User: The target is a zinc ribbon domain-containing protein from Serratia, possibly a single domain of it: MVIFSKRSQPQVNGTIKCPFCAELINPEAIKCKHCGSDVSEHMASPQSASFSLRDIDYTTLLVRSDNLVSLDDGVVKTLAEKMKKQSKSVYPSHIFAEYQGDVTYVKYLLPSTLQEDFVKRLKYWIGRG

The starting binder is an antibody Fv: VH: EVQLVQSGAEVKKPGESLKISCKGSGYTIASYGMHWVRQAPGQRLEWMGSIYAQLNKIAYNQKFKDRFVFSLDTSVSTAYLQISSLKAEDTAVYYCARSYGTEMDYWGQGTTVTVSS VL: DIQMTQSPSSVSASVGDRVTITCSASQGENVVLNWYQQKPGKAPKLLIYHASTLQSGVPSRFSGSGSGTDFTLTISSLQPEDFATYYCQYIYVGVYTFGGGTKLEIK

Modelled complex:
């Protein structure tokens, strides 16, 4: 069973998407009232499209080859790089913690045999320097 | 508002190629999945695959991995479907559709392709 | 590949009737299921996603239920504008599959 969560909305007049949790916030906010992340320096980056891990098409994480299903490690790497780019912290444990809720949400959409591998590979790529 | 506008109808002969465009407006095209779905006359919808540029991911349904190429040009907010070596069986309406998560929430109007000798 | 059965393939019904359409899959673990409506000559329109969540702007007479391998779309009281073809869409392990469709016709 897929667990539903509140869908994040694209930018609307006078609001923007939190770069960490995807909830709508004031463009001038320095801290997200929904997830508590410090958004001040990230919000000053006009080139960044807002990234929400919860809003990805989770099937992009999967590779089907004949009768086998595995993680697409390249996609996991790309997600980790986006998480690192949007985080104010340089510490992998803090970056992962900022996304804990979203990671858990995505994890349980995956086949059970890949769930722990997803977390392990994501932490690996966040930790690479 | 989100809109997907596709290029016009095509009439082709077997062996030719074509390229269908799907121009997105009202959102950042690379940040969402773009799917291609075809529907032959009187038949069901058939998922062809997707491109998700922000994630560097292209996925093809095994049936469509040989003659069908997806691409996306972010500078003009346009996704493309290229079909080579056209066959009569490729006669169909071809749709682009944006996904938000897994659901295809916005669709292009469709491009009718007729392949006949 | 996942095998899918959408039933019935067609149904003839009157305005005001209750209609139930089912979609069944050969495997049910980690299945995501969405429902679409398609009118002749038009692109499909999303009705329900994640089995039971109604898309914005879709009338409340549409509802979805089910989990695992078996899913149901219900129209509680048919309206004239509901006569269309309905498709379920399974997402399983990175593969998107549309059901065979159910053509709902006026009786």
């Amino acid at each position: 069973m897929v667990i539903f969560s509140k869908r994040s909305q694209p930018q609307v007049n006078g609001t923007i998407k939190c770069p960490f949790c995807a909830e709508l916030i004031n463009p001038e906010a320095i801290k997200c009232k929904h997830c508590g992340s410090d958004v001040s320096e990230h919000m000053a980056s006009p080139q960044s499209a807002s990234f929400s891990l919860r809003d990805i098409d989770y099937t992009t994480l999967l590779v089907r080859s004949d009768n086998l299903v595995s993680l697409d490690d390249g996609v996991v790497k790309t997600l980790a790089e986006k998480m690192k780019k949007q985080s104010k912290s340089v510490y992998p444990s803090h970056i992962f913690a900022e996304y804990q809720g979203d990671v858990t949400y995505v994890k349980y959409l995956l086949p059970s045999t890949l769930q722990e591998d997803f977390v392990k590979r994501l932490k690996y790529w966040i930790g690479r320097g | 508002e989100v809109q997907l506008v596709q290029s016009g109808a095509e009439v082709k002969k077997p062996g030719e190629s074509l390229k269908i465009s799907c121009k997105g407006s009202g959102y950042t095209i690379a940040s969402y999945g773009m799917h291609w779905v075809r529907q032959a006359p009187g038949q069901r919808l058939e998922w062809m695959g997707s491109i998700y540029a922000q994630l560097n991911k292209i996925a093809y349904n095994q049936k469509f991995k040989d003659r069908f190429v997806f691409s996306l040009d972010t500078s003009v907010s346009t996704a493309y479907l290229q079909i080579s070596s056209l066959k009569a069986e490729d006669t169909a309406v071809y749709y682009c559709a944006r996904s938000y998560g897994t659901e295809m929430d916005y669709w292009g109007q469709g491009t009718t392709v007729t392949v006949s000798s | 590949d996942i095998q899918m059965t959408q039933s019935p393939s067609s149904v003839s019904a009157s305005v005001g009737d209750r209609v139930t359409i089912t979609c069944s899959a050969s495997q049910g673990e980690n299945v995501v299921l969405n429902w679409y409506q398609q009118k002749p000559g038009k692109a499909p329109k999303l009705l329900i996603y994640h089995a039971s969540t109604l898309q914005s702007g879709v009338p409340s007479r549409f509802s979805g239920s089910g989990s695992g391998t078996d899913f149901t779309l219900t129209i509680s009281s048919l309206q004239p504008e509901d006569f269309a073809t309905y498709y379920c869409q399974y997402i399983y392990v990175g593969v998107y599959t549309f059901g065979g469709g159910t053509k709902l016709e006026i009786k």

Where do they meet?

Model: The site covers target residues from Arg54 to Arg64, with nearby Val69, Asp72, Val75, Lys82 and Leu110. The structures are models, and every outcome rests on computation, with no affinity measured. HC and LC mark the binder's heavy and light chains, each numbered sequentially; residues without a chain label are the target's. Each round is compared with the reference, the best design so far.

User: What does threonine in place of LC Ser52 do?

Model: Predicted affinity is about the same, and the reference stays. Neither residue at this CDR-L2 position keeps steady contact with the target.

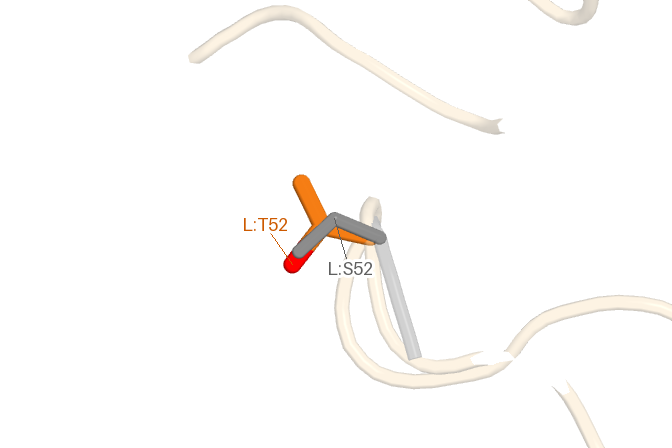
Threonine in place of LC Ser52, with the old binder overlaid on the new pose and no target residue near enough to draw; close-ups show old side chains gray, new ones orange and target residues blue. Here and below, any dashes link polar atoms that lie close in one sampled model; the text counts only contacts that most of the models share.

User: And isoleucine in place of HC Gly101?

Model: It ties in silico and is not kept. The CDR-H3 glycine only grazes Asp55, Ile56 and Asp57. Isoleucine packs against Tyr58, but LC Val32 loses that ring and LC Asn30 loses its hydrogen bond to Leu110, perhaps cancelling the gain.

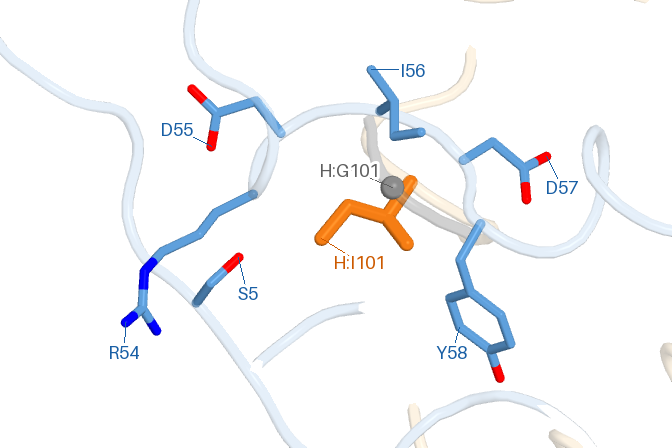
Isoleucine in place of HC Gly101, with target residues Arg54 through Tyr58.

User: What about arginine in place of LC Ile91?

Model: The prediction hardly moves, so isoleucine stays. It skims Tyr58 and Thr59 from CDR-L3, whereas arginine forms a salt bridge with Asp57 and a hydrogen bond to Thr59. The cost of pulling charges from water may offset these, and HC Leu55 also slips off Val75.

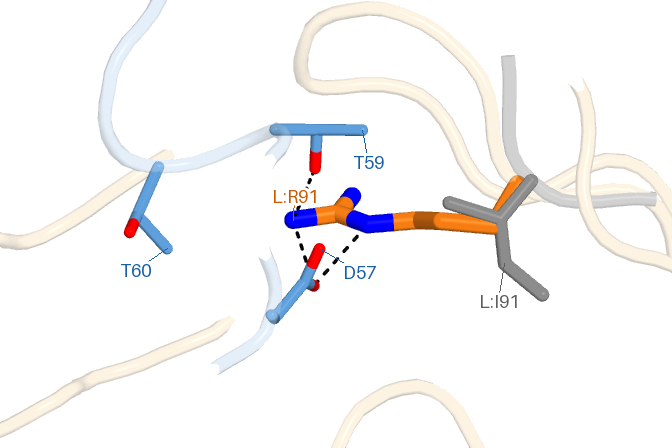
Arginine in place of LC Ile91, overlaid, with target Asp57, Thr59 and Thr60.

User: How does glutamate in place of LC Tyr92 fare?

Model: It outperforms in silico and becomes the reference. Tyrosine has no steady contact and glutamate merely brushes Tyr58, so local contacts explain little. The pose shifts, and a new backbone hydrogen bond between HC Gly101 and Asp55 may contribute.

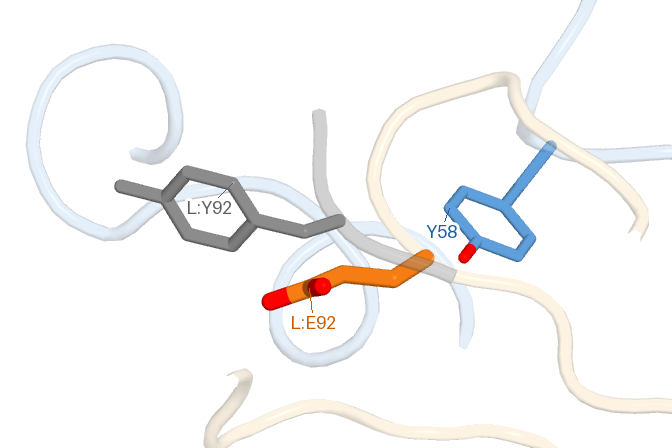
Glutamate in place of LC Tyr92, with target Tyr58.

User: Next, alanine in place of LC Val93?

Model: Predicted affinity holds level, and valine stays. Packing on Val69 gives way to a hydrogen bond from the binder's backbone to Arg64, apparently an even trade.

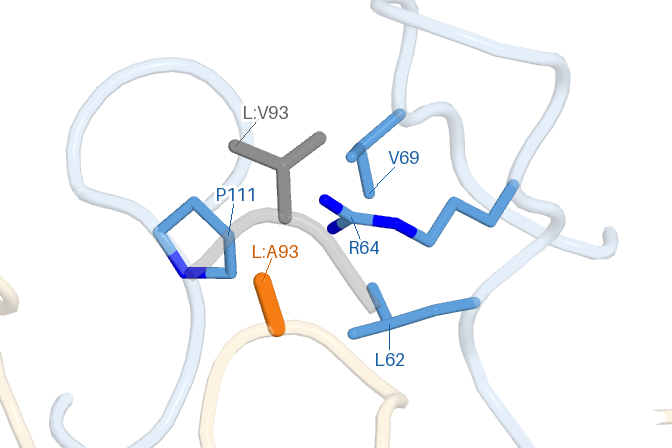
Alanine in place of LC Val93, with target Leu62, Arg64, Val69 and Pro111.

User: What happens with arginine in place of HC Gly101?

Model: This is predicted to stabilize the complex and carries forward. Arginine retains the backbone hydrogen bond with Asp55, adding packing and a salt bridge to that residue. A positive charge may suit this acidic patch better than isoleucine, although the two are tried on different references.

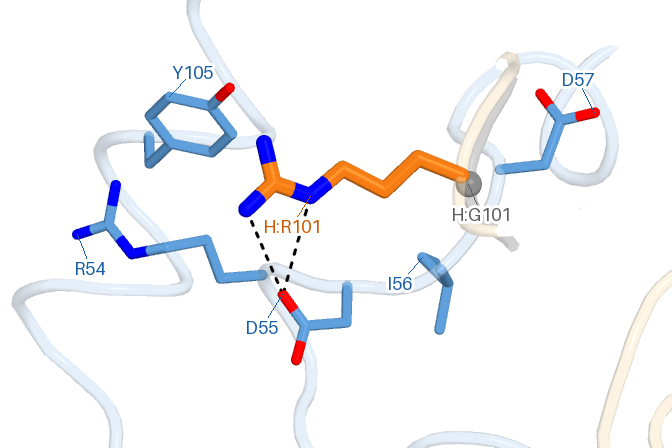
Arginine in place of HC Gly101, with target Arg54 through Asp57 and Tyr105.

User: And methionine in place of HC Leu55?

Model: It underperforms in silico and is set aside. In CDR-H2, leucine rests on Thr60, while the longer methionine reaches Val75 and Leu79. Those are suitable hydrophobic partners, so the contacts leave the decline unexplained.

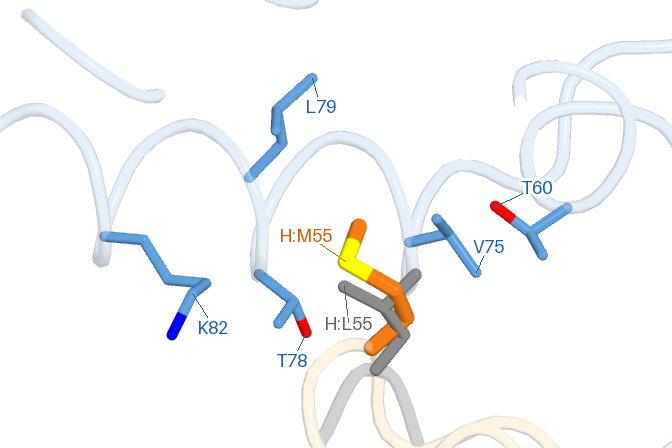
Methionine in place of HC Leu55, with target Thr60, Val75 and Leu79.

User: Suppose one round combines tyrosine in place of HC Gln54, methionine in place of HC Leu55, alanine in place of LC Val93 and serine in place of LC Gly94?

Model: Predicted affinity is higher, and all four enter the reference. HC Tyr54 trades glutamine's contact with Lys82 for packing on Ile56 and a hydrogen bond to the Asp57 backbone. HC Met55 moves from leucine's spot on Thr60 to Ile56 and Val75.

LC Ala93 keeps valine's contact with Leu62, exchanging Arg64 and Val69 for Val63. LC Ser94 hydrogen-bonds through its backbone to Thr59, which glycine only grazes, and LC Glu92 gains a salt bridge with Arg64. This round cannot credit any one substitution.

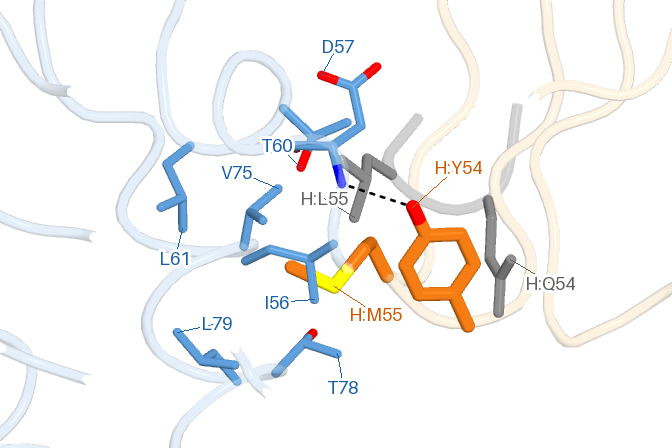
Tyrosine in place of HC Gln54 and methionine in place of HC Leu55, with target Ile56, Asp57, Thr60 and Val75.

User: What about threonine in place of HC Tyr54, serine in place of HC Thr102, leucine in place of LC Ala93 and isoleucine in place of LC Tyr96, together?

Model: The set is predicted to destabilize the complex greatly and is dropped. HC Thr54 gives up Ile56 and Asp57, and HC Ser102 remains as marginal as threonine. LC Leu93 spreads over Leu62, Arg64, Val69 and Pro111, while LC Ile96 lacks tyrosine's hydrogen bond to Asp57. LC Ser94 also loses a backbone bond with Thr59. The blame cannot be apportioned here.

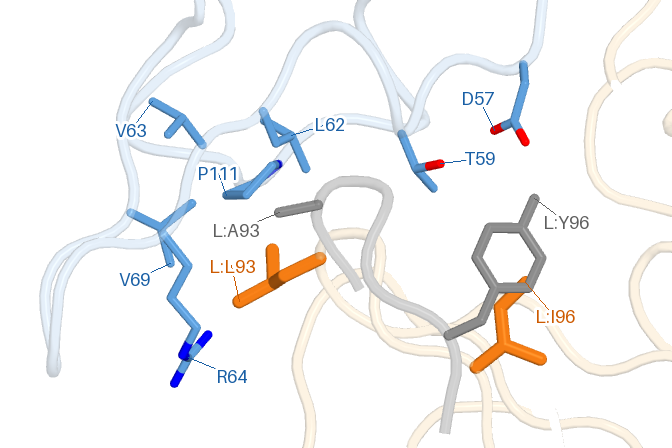
Leucine in place of LC Ala93 and isoleucine in place of LC Tyr96, with target Asp57, Leu62, Arg64 and Val69.

User: And just alanine in place of HC Tyr54?

Model: Predicted affinity falls, so tyrosine stays. Alanine scarcely reaches Thr78 and Lys82, and HC Tyr52 loses a hydrogen bond to Asp57. A methyl group presumably cannot replace a ring that covers Ile56 while bonding to the Asp57 backbone.

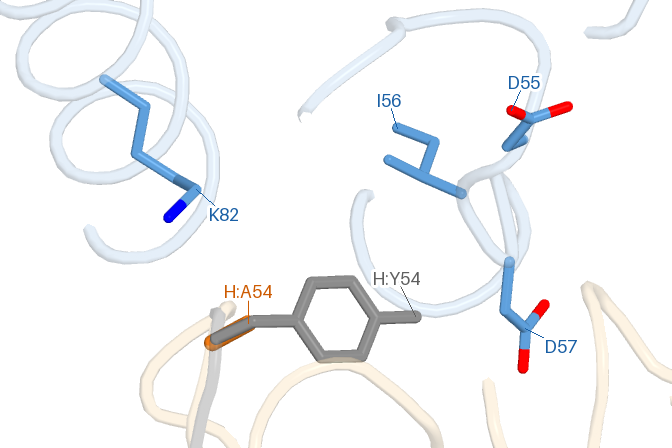
Alanine in place of HC Tyr54, with target Ile56, Asp57 and Lys82.

User: How about asparagine in place of HC Ser31?

Model: The two are comparable in silico, and serine stays. Neither engages the target steadily from CDR-H1.

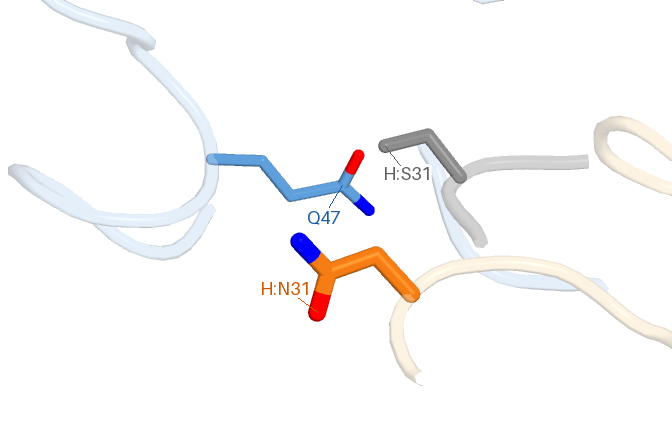
Asparagine in place of HC Ser31, with target Gln47.

User: Leucine in place of LC Ser94?

Model: Predicted stability is essentially unchanged, as is the reference. Leucine gives up the bonds to Thr59 but packs against Leu62, Val63, Arg64 and Val69. Hydrophobic contact seems able to compensate here.

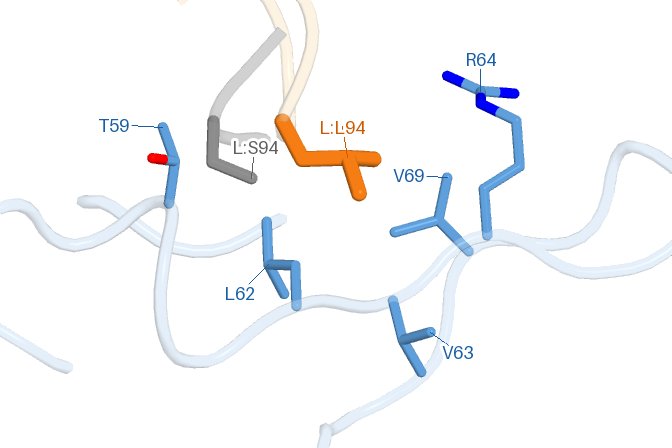
Leucine in place of LC Ser94, overlaid, with target Thr59, Leu62, Val63, Arg64 and Val69.

User: And leucine in place of LC Tyr96?

Model: The design outperforms in silico and takes over as the reference. Leucine has no steady contact, and both this position and HC Tyr52 lose hydrogen bonds to Asp57. However, LC Ser94 adds side-chain bonds to the backbone of Thr59 and Thr60. Removing the ring may let CDR-L3 settle more favorably.

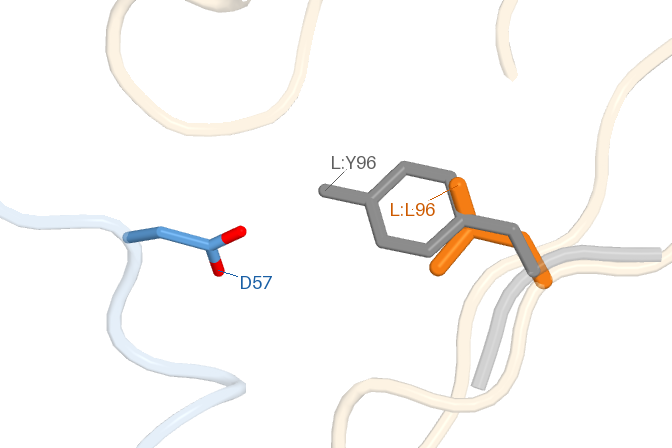
Leucine in place of LC Tyr96, with target Asp57.

User: What comes of tyrosine in place of each of HC Met55, HC Lys57 and LC Asn30, plus glycine in place of HC Thr102?

Model: This underperforms badly in silico and is discarded. No reliable pose emerges, so the new contacts are unknown. In the reference, HC Lys57 bonds to the backbone of Thr60 and Leu62 and pairs with Asp72. HC Met55 covers Ile56 and Val75, LC Asn30 meets Tyr58, Leu110 and Pro111, and HC Thr102 is peripheral. Lost charge or crowding could be responsible, but neither is isolated.

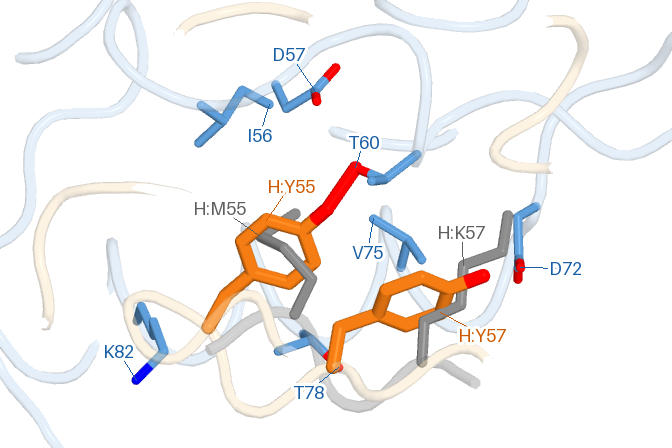
Tyrosines in place of HC Met55 and HC Lys57, with target Ile56, Thr60, Asp72 and Val75.

User: What does lysine in place of HC Tyr54 do?

Model: Predicted affinity is much lower, and the reference stands. Lysine abandons Ile56 and Asp57, packing on Phe51 while its backbone bonds to Lys82. Like alanine, it forfeits the ring's contacts, and a positive charge near Lys82 may add a penalty.

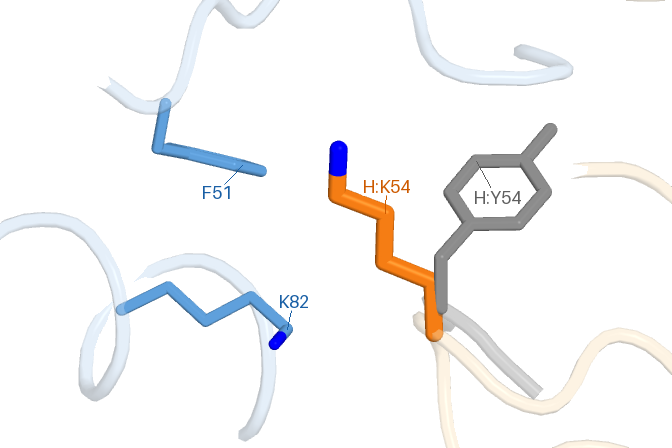
Lysine in place of HC Tyr54, overlaid, with target Phe51 and Lys82.

User: Isoleucine in place of HC Asp105?

Model: It makes no clear difference in silico and is not adopted. This CDR-H3 position lacks steady target contact either way.

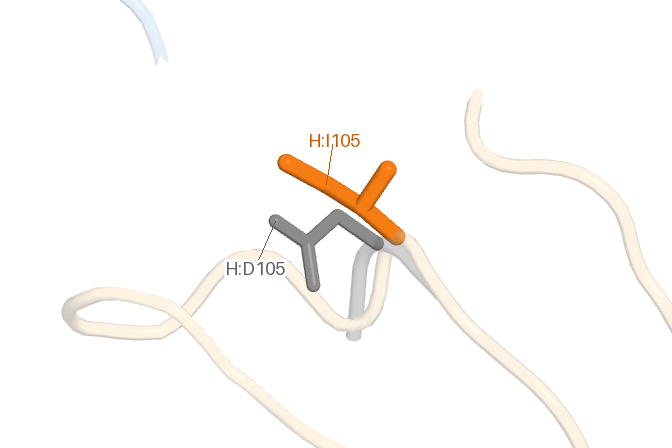
Isoleucine in place of HC Asp105, overlaid, with no target residue near enough to draw.

User: And glycine in place of LC Ser94?

Model: The substitution is predicted to destabilize the complex, so serine stays. The hydrogen bonds to Thr59 and Thr60 disappear, and LC Ala93 slides from Leu62 and Val63 to Val69. Unlike leucine, glycine offers no compensating packing, and it may loosen the loop.

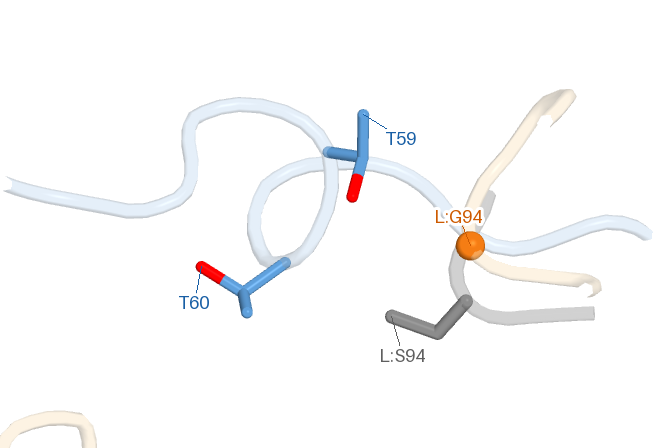
Glycine in place of LC Ser94, with target Thr59 and Thr60.

User: Which design is best overall?

Model: The one carrying HC Tyr54, HC Met55, HC Arg101, LC Glu92, LC Ala93, LC Ser94 and LC Leu96. It far outperforms the start in silico, with a confidently modelled interface: VH: EVQLVQSGAEVKKPGESLKISCKGSGYTIASYGMHWVRQAPGQRLEWMGSIYAYMNKIAYNQKFKDRFVFSLDTSVSTAYLQISSLKAEDTAVYYCARSYRTEMDYWGQGTTVTVSS VL: DIQMTQSPSSVSASVGDRVTITCSASQGENVVLNWYQQKPGKAPKLLIYHASTLQSGVPSRFSGSGSGTDFTLTISSLQPEDFATYYCQYIEASVLTFGGGTKLEIK

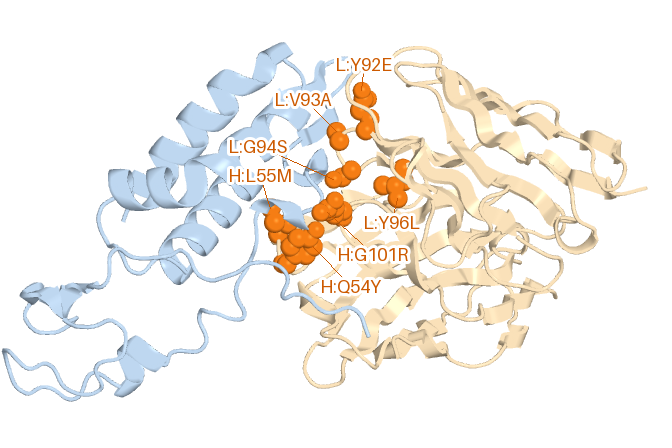
The final complex, with the target pale blue, the binder pale orange and side chains that differ from the start as orange spheres.

User: What does this target want from a binder?

Model: The predictions favor CDR-H2 and CDR-L3 gripping the stretch from Asp55 to Arg64. HC Tyr54 supplies a ring against Ile56 and a hydrogen bond to the Asp57 backbone. HC Lys57 provides a positive charge for Asp72, though it is never varied alone. HC Arg101 suits the patch around Asp55, even with only packing left in the final model.

On the light chain, they favor acidic LC Glu92 near Arg64, leucine over tyrosine at LC 96, and a side chain at LC 94, either serine for hydrogen bonds or leucine for packing. HC Met55 and LC Ala93 belong to a favored combination, yet neither helps alone.

They argue against alanine or lysine at HC 54, glycine at LC 94, and replacing several contacting residues with bulky rings at once.